# Substitutions in a minibinder against a HAD family hydrolase

The target is a HAD family hydrolase from an Oscillospiraceae bacterium.

Target sequence: MRYTHCIWDFNGTILNDMSAGIRAVNELLGKRELPQILSIEQYRNVFGFPVKSYYETLGFDFSKEPYDKIAHEWVALYLEYVKDCSLCDGVAQTLEKFNSCGLEQVLLSATESDMLMGQIEELGLKDFFSEILGLDNIYAVSKLSMACEWKKRKPDITAFMIGDTEHDFAVATAMGVDCYLVCAGHQSRARLEKLGVPVFDDLYELTEFLEKKELI

Starting binder: QKLLSAEEVREIVRRFAKHSELGMKYYRELAEEIKDGETYTEEEARAFVKRLLREAPHLMFMGDQE

Backbone model:
């Protein structure tokens, strides 16, 4: 049976924001004389959930500085550095391909909706998405809650989600949709493979898989 | 158009802030602008949430803790 809808995660899946995140956390680590992240491979092996545990692994001491203050500092730096980020490899081609296959394409992000729209417009991607779901649903405080609420309004679709993290797997599971992960984002292939869903090197490999299976 | 009480709007904004002491500090400042006895549209409630998230953007990633 062919899919009718593709749900896209944004950060690490569409937007190549790993360098902005690493740069932001390395600035915080450097100010505290803690060991910095030296490569994308190291980053992908240590980044994970809960995010508080990731910070603890890096050496932040929450008995001296509260987690929410560290998170606030990080996001301020991240938002400055993310302005220079570009698309992940294959995004434009994949969006065009899925559009030609008649898929409805939906963007899902924890990013606040006005900020998300600005990023999508800057990247030239707005017209690919039939719905853009950012954090402005006053009844849903998270990506997971937004996704579940959206899915309830769409009972008759056959959907899959593309993401780059174990959190995206959790979101897809909560929605009851198929999950496909790419390991070119925030988490390594080894971490993602433990989840028991298909993992791909990139969007080109994922698209080829979907075509061979006649799912698109 | 759905109308919300001041108490409903305060609870909506508080849900975004409740897991962060820094977030609750900004929430308390915002909550004083939400006047008892008035009603608000969903758009107005959303504007308060956006104001909270501008001051405390880390909250965008903390809602999945519940």

All structures and binding effects described here are computed, not measured.

1. Q: What does R15Y/L22I/R46Q/F61P do to the starting binder, the first parent? A: Predicted affinity is lower, so the parent stays. Gln46 in helix 3 loses arginine's hydrogen bond to the backbone of target Asp136, Pro61 loses target Val75, and the binder shifts. Proline may distort helix 4, outweighing the packing that Tyr15 and Ile22 add.

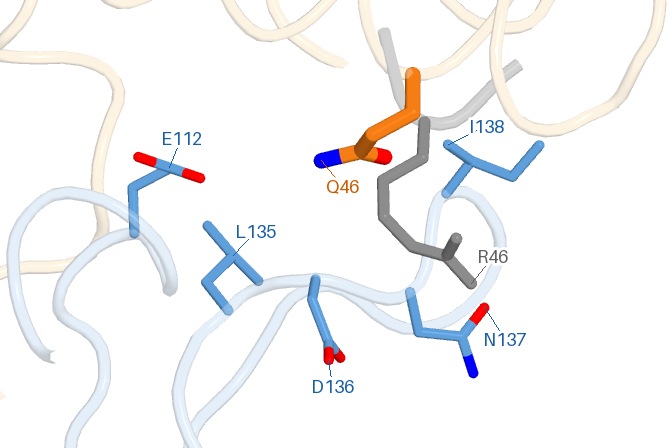
R46Q near target Asp136 and Ile138, with the old side chain gray, the new one orange and target residues blue. Each close-up shows one of several predicted models, with close polar atoms joined by dashes; only those that persist from model to model count as bonds in the text.

2. Q: How does I12V/V49A/E66Q compare with the parent? A: Predicted affinity is about the same, and the parent is retained. Val12 in helix 1 rests against target Ile138 as isoleucine did. Ala49 gives up only a marginal contact, and tail position 66 has no stable partner before or after.

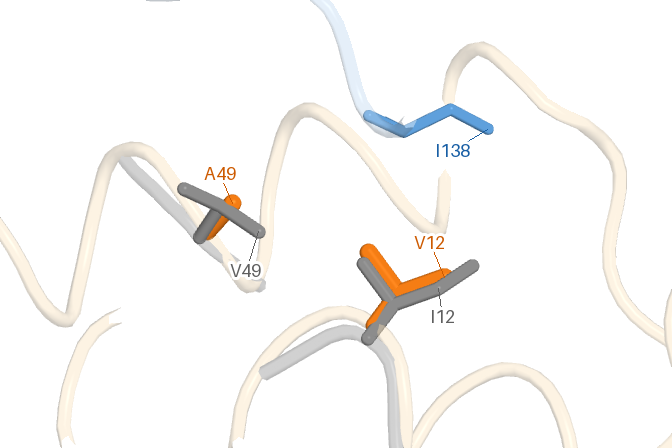
I12V and V49A beside target Ile138.

3. Q: What about V49A/E66Q alone? A: Again predicted affinity hardly moves, and neither substitution is kept. Neither new side chain holds on to the target. Comparison with step 2 suggests that isoleucine and valine serve equally well at binder position 12.

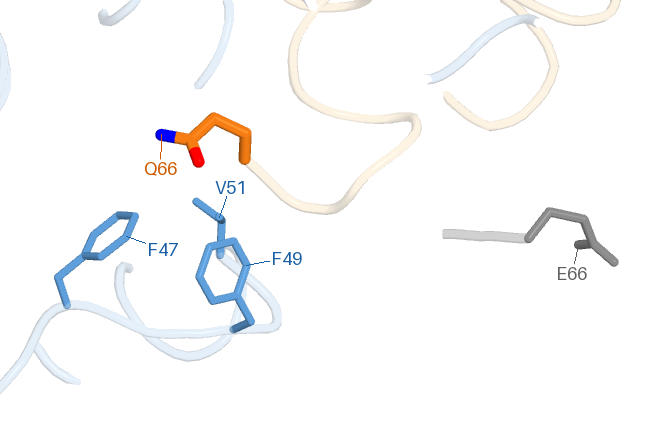
E66Q with target Phe47, Phe49 and Val51, the old binder overlaid on the new pose.

4. Q: What follows from I12V/G23A/G63D/E66Q? A: Predicted affinity is higher, and this becomes the parent. Asp63 in the tail reaches target Val51, while binder Phe61 gains the aromatic target residues Trp74 and Tyr78. Ala23 has no lasting contact but may steady helix 2. Step 2 points toward the glycine replacements, though neither is tested alone.

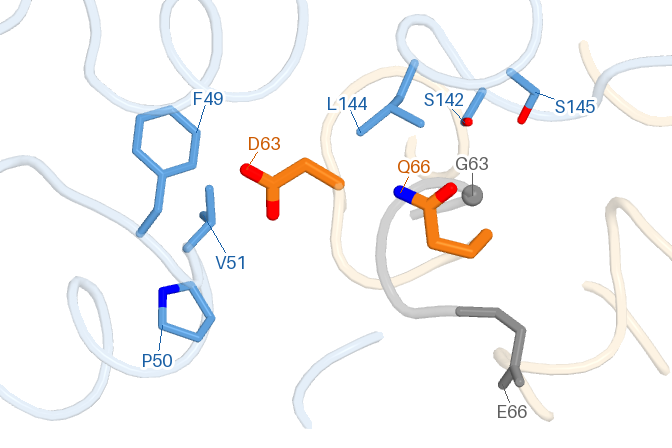
G63D and E66Q with target Pro50, Val51, Ser142 and Leu144, the old binder overlaid on the new pose.

5. Q: How does V12I/L22K/E42D fare? A: Predicted affinity is far lower, and the set is dropped. No reliable complex emerges, so the cause is uncertain. In the parent, Leu22 lies against target His72 and Glu42 hydrogen-bonds to target Tyr139. Lysine may suit the first site poorly, and the shorter aspartate may not reach the second.

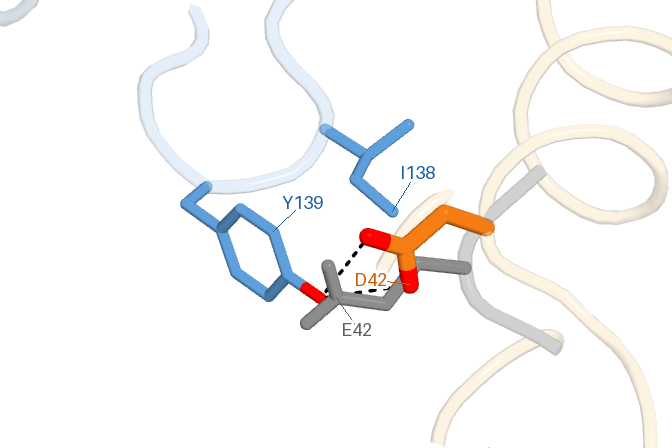
E42D with target Ile138 and Tyr139.

6. Q: What is the effect of F16L/E21F? A: The parent stays, as predicted affinity is lower. Leu16 in helix 1 keeps target Val141 but loses Leu135, suggesting that a ring fills this nonpolar patch better. Phe21 preserves the backbone hydrogen bond to target Asp68, but sets a hydrophobic group against that charged residue.

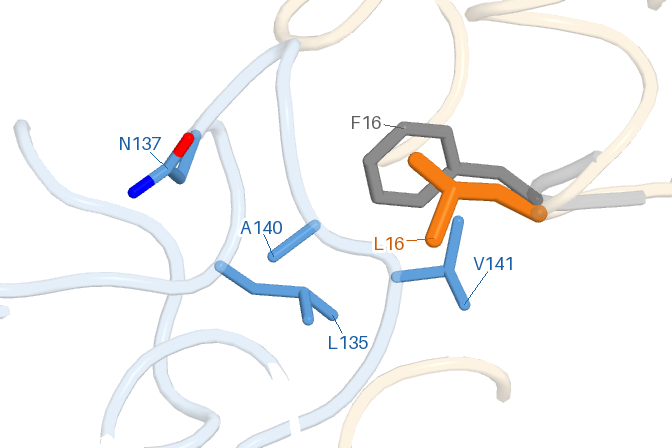
F16L near target Leu135 and Val141.

7. Q: Where does R15M/L22Y lead? A: To lower predicted affinity, so neither is adopted. Tyr22 in helix 2 keeps leucine's contacts with target Asp68 and His72, and position 15 remains peripheral. These contacts do not explain the result, although binder His58 and Met62 lose packing against Asp68.

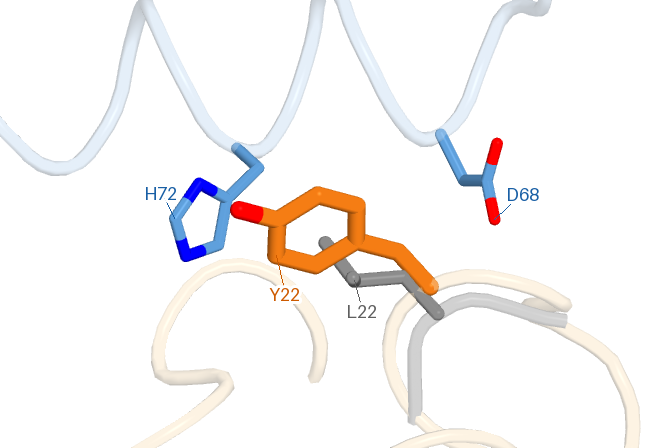
L22Y beside target Asp68 and His72.

8. Q: What happens with E21I/R46S/P57D/F61H? A: Predicted affinity is much lower, and the parent stands. The binder cannot be placed with confidence. The parent's Pro57 and Phe61, both in helix 4, together cover target Trp74, Val75 and Tyr78. More polar side chains plausibly suit that hydrophobic surface badly, but no single substitution can be blamed.

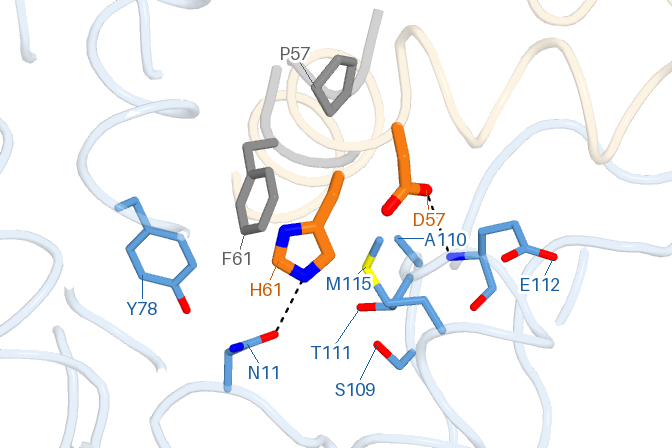
F61H and P57D with target Tyr78, Ala110, Thr111 and Met115.

9. Q: How does the binder respond to F61L/M62V/D64G/Q66R? A: Its predicted affinity is lower, and the set is discarded. Leu61 holds target Trp74 and Val75 but misses Tyr78. Val62 loses methionine's contacts with target Tyr67, Asp68 and Ala71. Both replacements may be too small to span their sites.

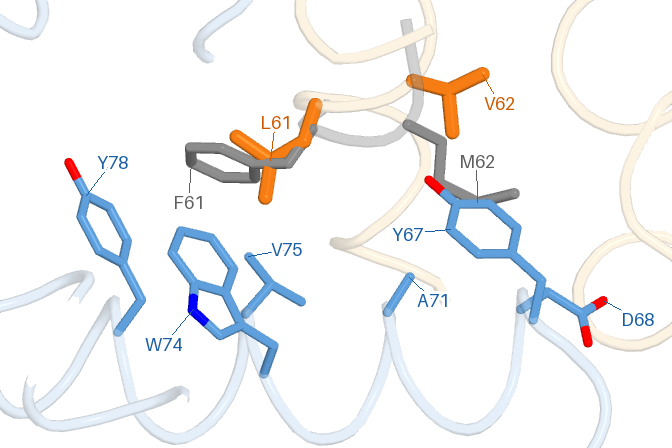
F61L and M62V with target Tyr67, Ala71, Trp74 and Tyr78.

10. Q: And L4Q/R46A/F61L? A: This too gives lower predicted affinity and is not kept. Leu61 again misses target Tyr78, while Ala46 only grazes target Asp136 and Ile138, where arginine packed. Position 4 stays marginal. The repeated loss supports a preference for phenylalanine at 61 without isolating it.

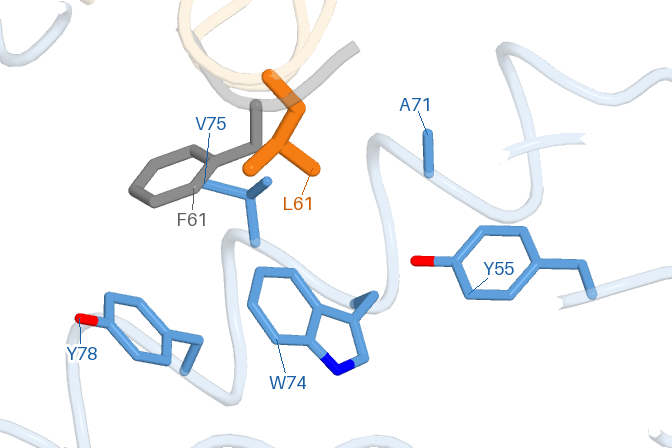
F61L near target Trp74, Val75 and Tyr78.

11. Q: What comes of A47E/Q65L? A: Predicted affinity is higher, making this the new parent. Unlike the unengaged glutamine, Leu65 packs against target Leu135, and both it and binder Gln66 form backbone hydrogen bonds with target Lys143. Glu47 in helix 3 finds no stable partner, so hydrophobic anchoring of the tail is the likelier explanation.

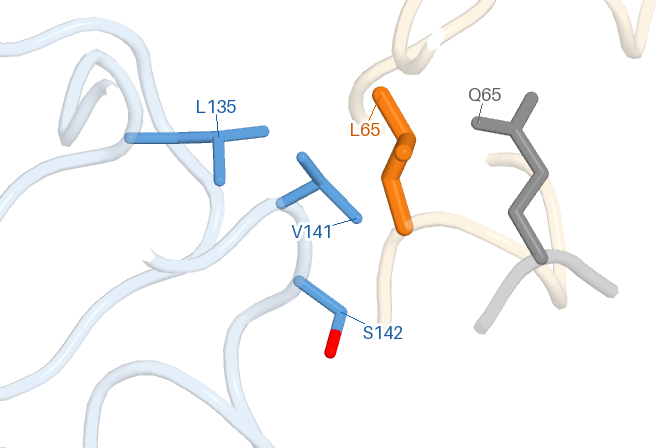
Q65L with target Leu135, Val141 and Ser142, the old binder overlaid on the new pose.

12. Q: What does F16Y/R46S/D64E do? A: It yields higher predicted affinity, and all three substitutions carry forward. Tyr16 keeps target Val141 and trades packing on Leu135 for hydrogen bonds to the backbone of Asn137 and Ala140. Ser46 bonds to the backbone of target Asp136, while Glu64 remains peripheral. The hydroxyls seem suited to this loop's exposed backbone, though their separate shares are unknown.

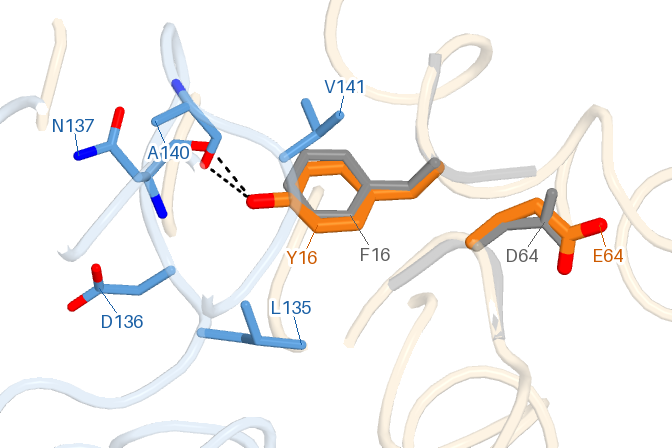
F16Y and D64E with target Asn137, Ala140 and Val141.

13. Q: How does S46Y/K50Y, within helix 3, compare? A: Predicted affinity is lower, leaving the parent in place. Tyr46 adds contacts with target Glu112, Leu135 and Asn137, but Tyr50 forfeits lysine's salt bridge to target Asp114. Binder Arg15 and Tyr16 also lose hydrogen bonds. Lost charge pairing and crowding of the loop may both contribute.

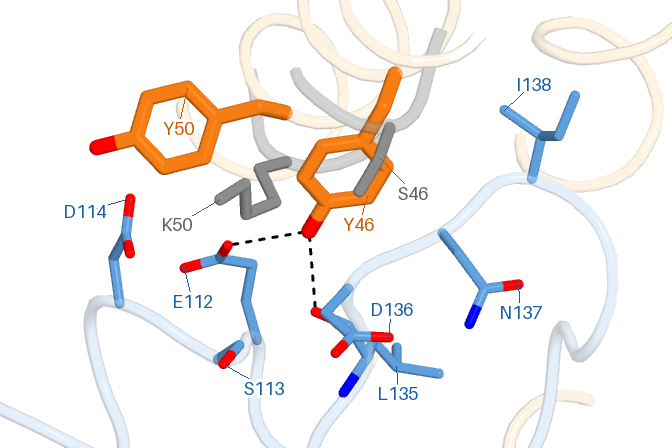
S46Y and K50Y with target Glu112, Asp114, Leu135 and Asp136.

14. Q: What results from D63G/Q66E in the tail? A: Far lower predicted affinity, so the pair is rejected. Gly63 loses packing on target Pro50 and Val51, along with hydrogen bonds to the backbone of Val51 and Lys52. Glu66 lets go of target Lys143, Leu144 and His167. Position 66 seemed indifferent in step 3, but may matter now that the tail is docked.

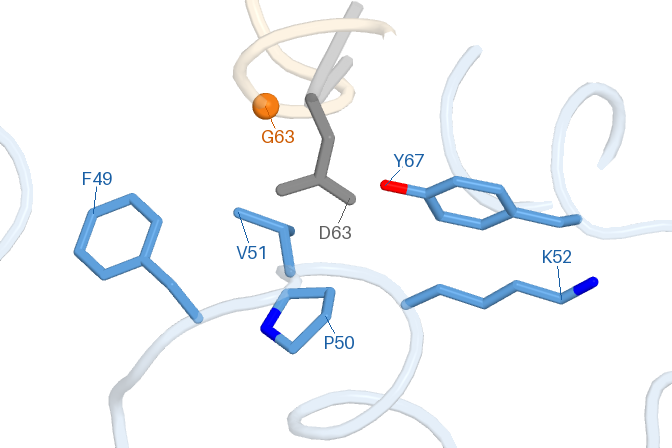
D63G near target Pro50, Val51 and Lys52.

15. Q: How does R54H/L65V turn out? A: Predicted affinity is lower, and the parent is unchanged. His54 in helix 3 loses arginine's salt bridges to target Glu112 and Asp114, whereas Val65 retains leucine's contacts. This suggests that the acidic patch favors a long, positively charged side chain.

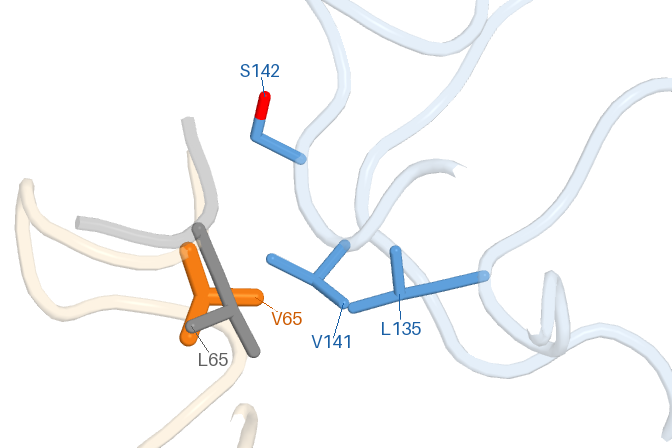
L65V beside target Leu135, Val141 and Ser142.

16. Q: What is the outcome of Y16F/L22H/L65Y? A: With lower predicted affinity, the variant is set aside. Phe16 lacks the hydroxyl for bonding to target Asn137 and Ala140. Tyr65, perhaps too bulky, leaves target Leu135 and Lys143. His22 adds a hydrogen bond to target His72, which apparently does not compensate.

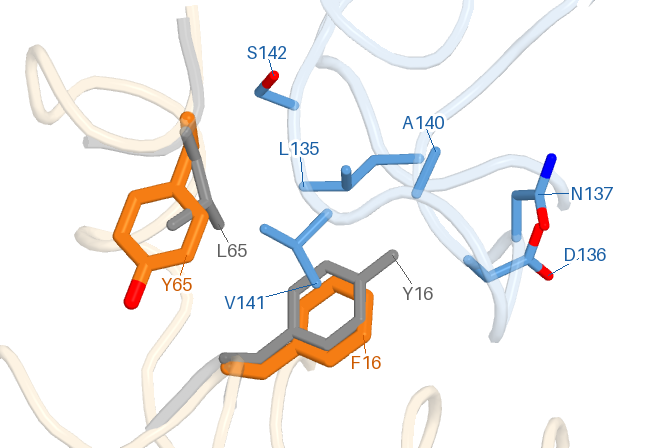
Y16F and L65Y with target Leu135, Asn137 and Ala140.

17. Q: What does L4Y/Y16W/H58Y/M60Y bring? A: Predicted affinity is far lower, and none is kept. Trp16 loses tyrosine's hydrogen bonds to the target loop. Tyr60 in helix 4 contacts target Ala110 in place of Thr111, Glu112 and Met115. Tyr4 and Tyr58 gain contacts, so poor fit at 16 and 60 is a plausible cause.

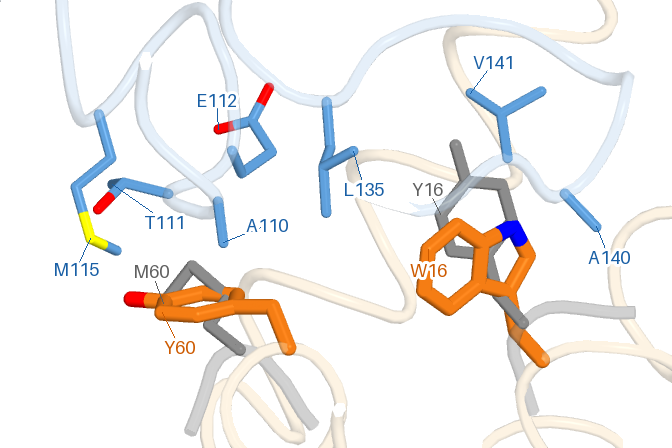
Y16W and M60Y with target Ala110, Met115, Leu135 and Ala140.

18. Q: How does S46L/Q66E perform? A: Predicted affinity is lower, so the parent remains. Leu46 exchanges serine's hydrogen bond for packing along target Asp136 to Ile138. Glu66 again loses the bonds to target Lys143, Leu144 and His167, hinting that negative charge is unwelcome there.

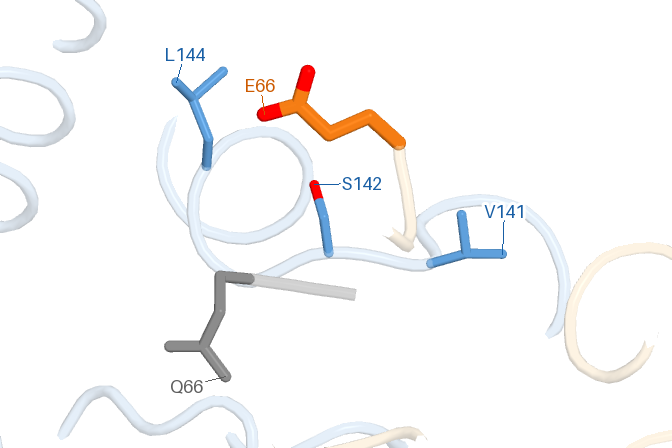
Q66E with target Val141, Ser142 and Leu144, the old binder overlaid on the new pose.

The best design comes from step 12 and carries I12V/F16Y/G23A/R46S/A47E/G63D/D64E/Q65L/E66Q. Its predicted affinity is far higher than the starting binder's, and its interface is modelled with confidence.

Final binder: QKLLSAEEVREVVRRYAKHSELAMKYYRELAEEIKDGETYTEEEASEFVKRLLREAPHLMFMDELQ

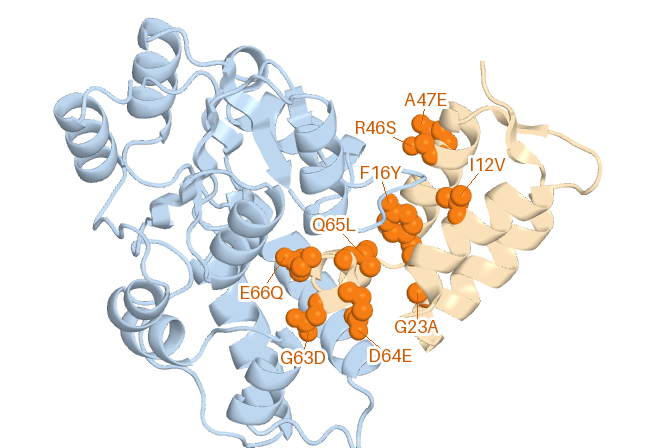
The final complex, with the target pale blue, the binder pale orange and side chains that differ from the start as orange spheres.

The predictions favor the following features, mostly inferred from grouped substitutions. Along the target loop from Leu135 to Val141, they favor hydroxyls that reach the backbone, from binder Tyr16 and Ser46, with Glu42 meeting target Tyr139. The target's acidic Glu112 and Asp114 suit the binder's positive Lys50 and Arg54. In helix 4, Pro57, Met60 and Phe61 supply nonpolar packing, with the phenyl ring against target Trp74, Val75 and Tyr78. Binder Leu22 and Met62 cover target His72 and Tyr67. In the tail, Asp63, an aliphatic residue at 65 and a neutral Gln66 support hydrogen bonding to the target backbone.

The predictions disfavor sets that put polar residues on helix 4's nonpolar face, remove the positive charges at binder positions 50 and 54, or place glycine at 63 or glutamate at 66 in the docked tail. Extra bulk, such as tryptophan at 16 or tyrosine at 46, 60 or 65, also accompanies lower predicted affinity, even where it adds contacts.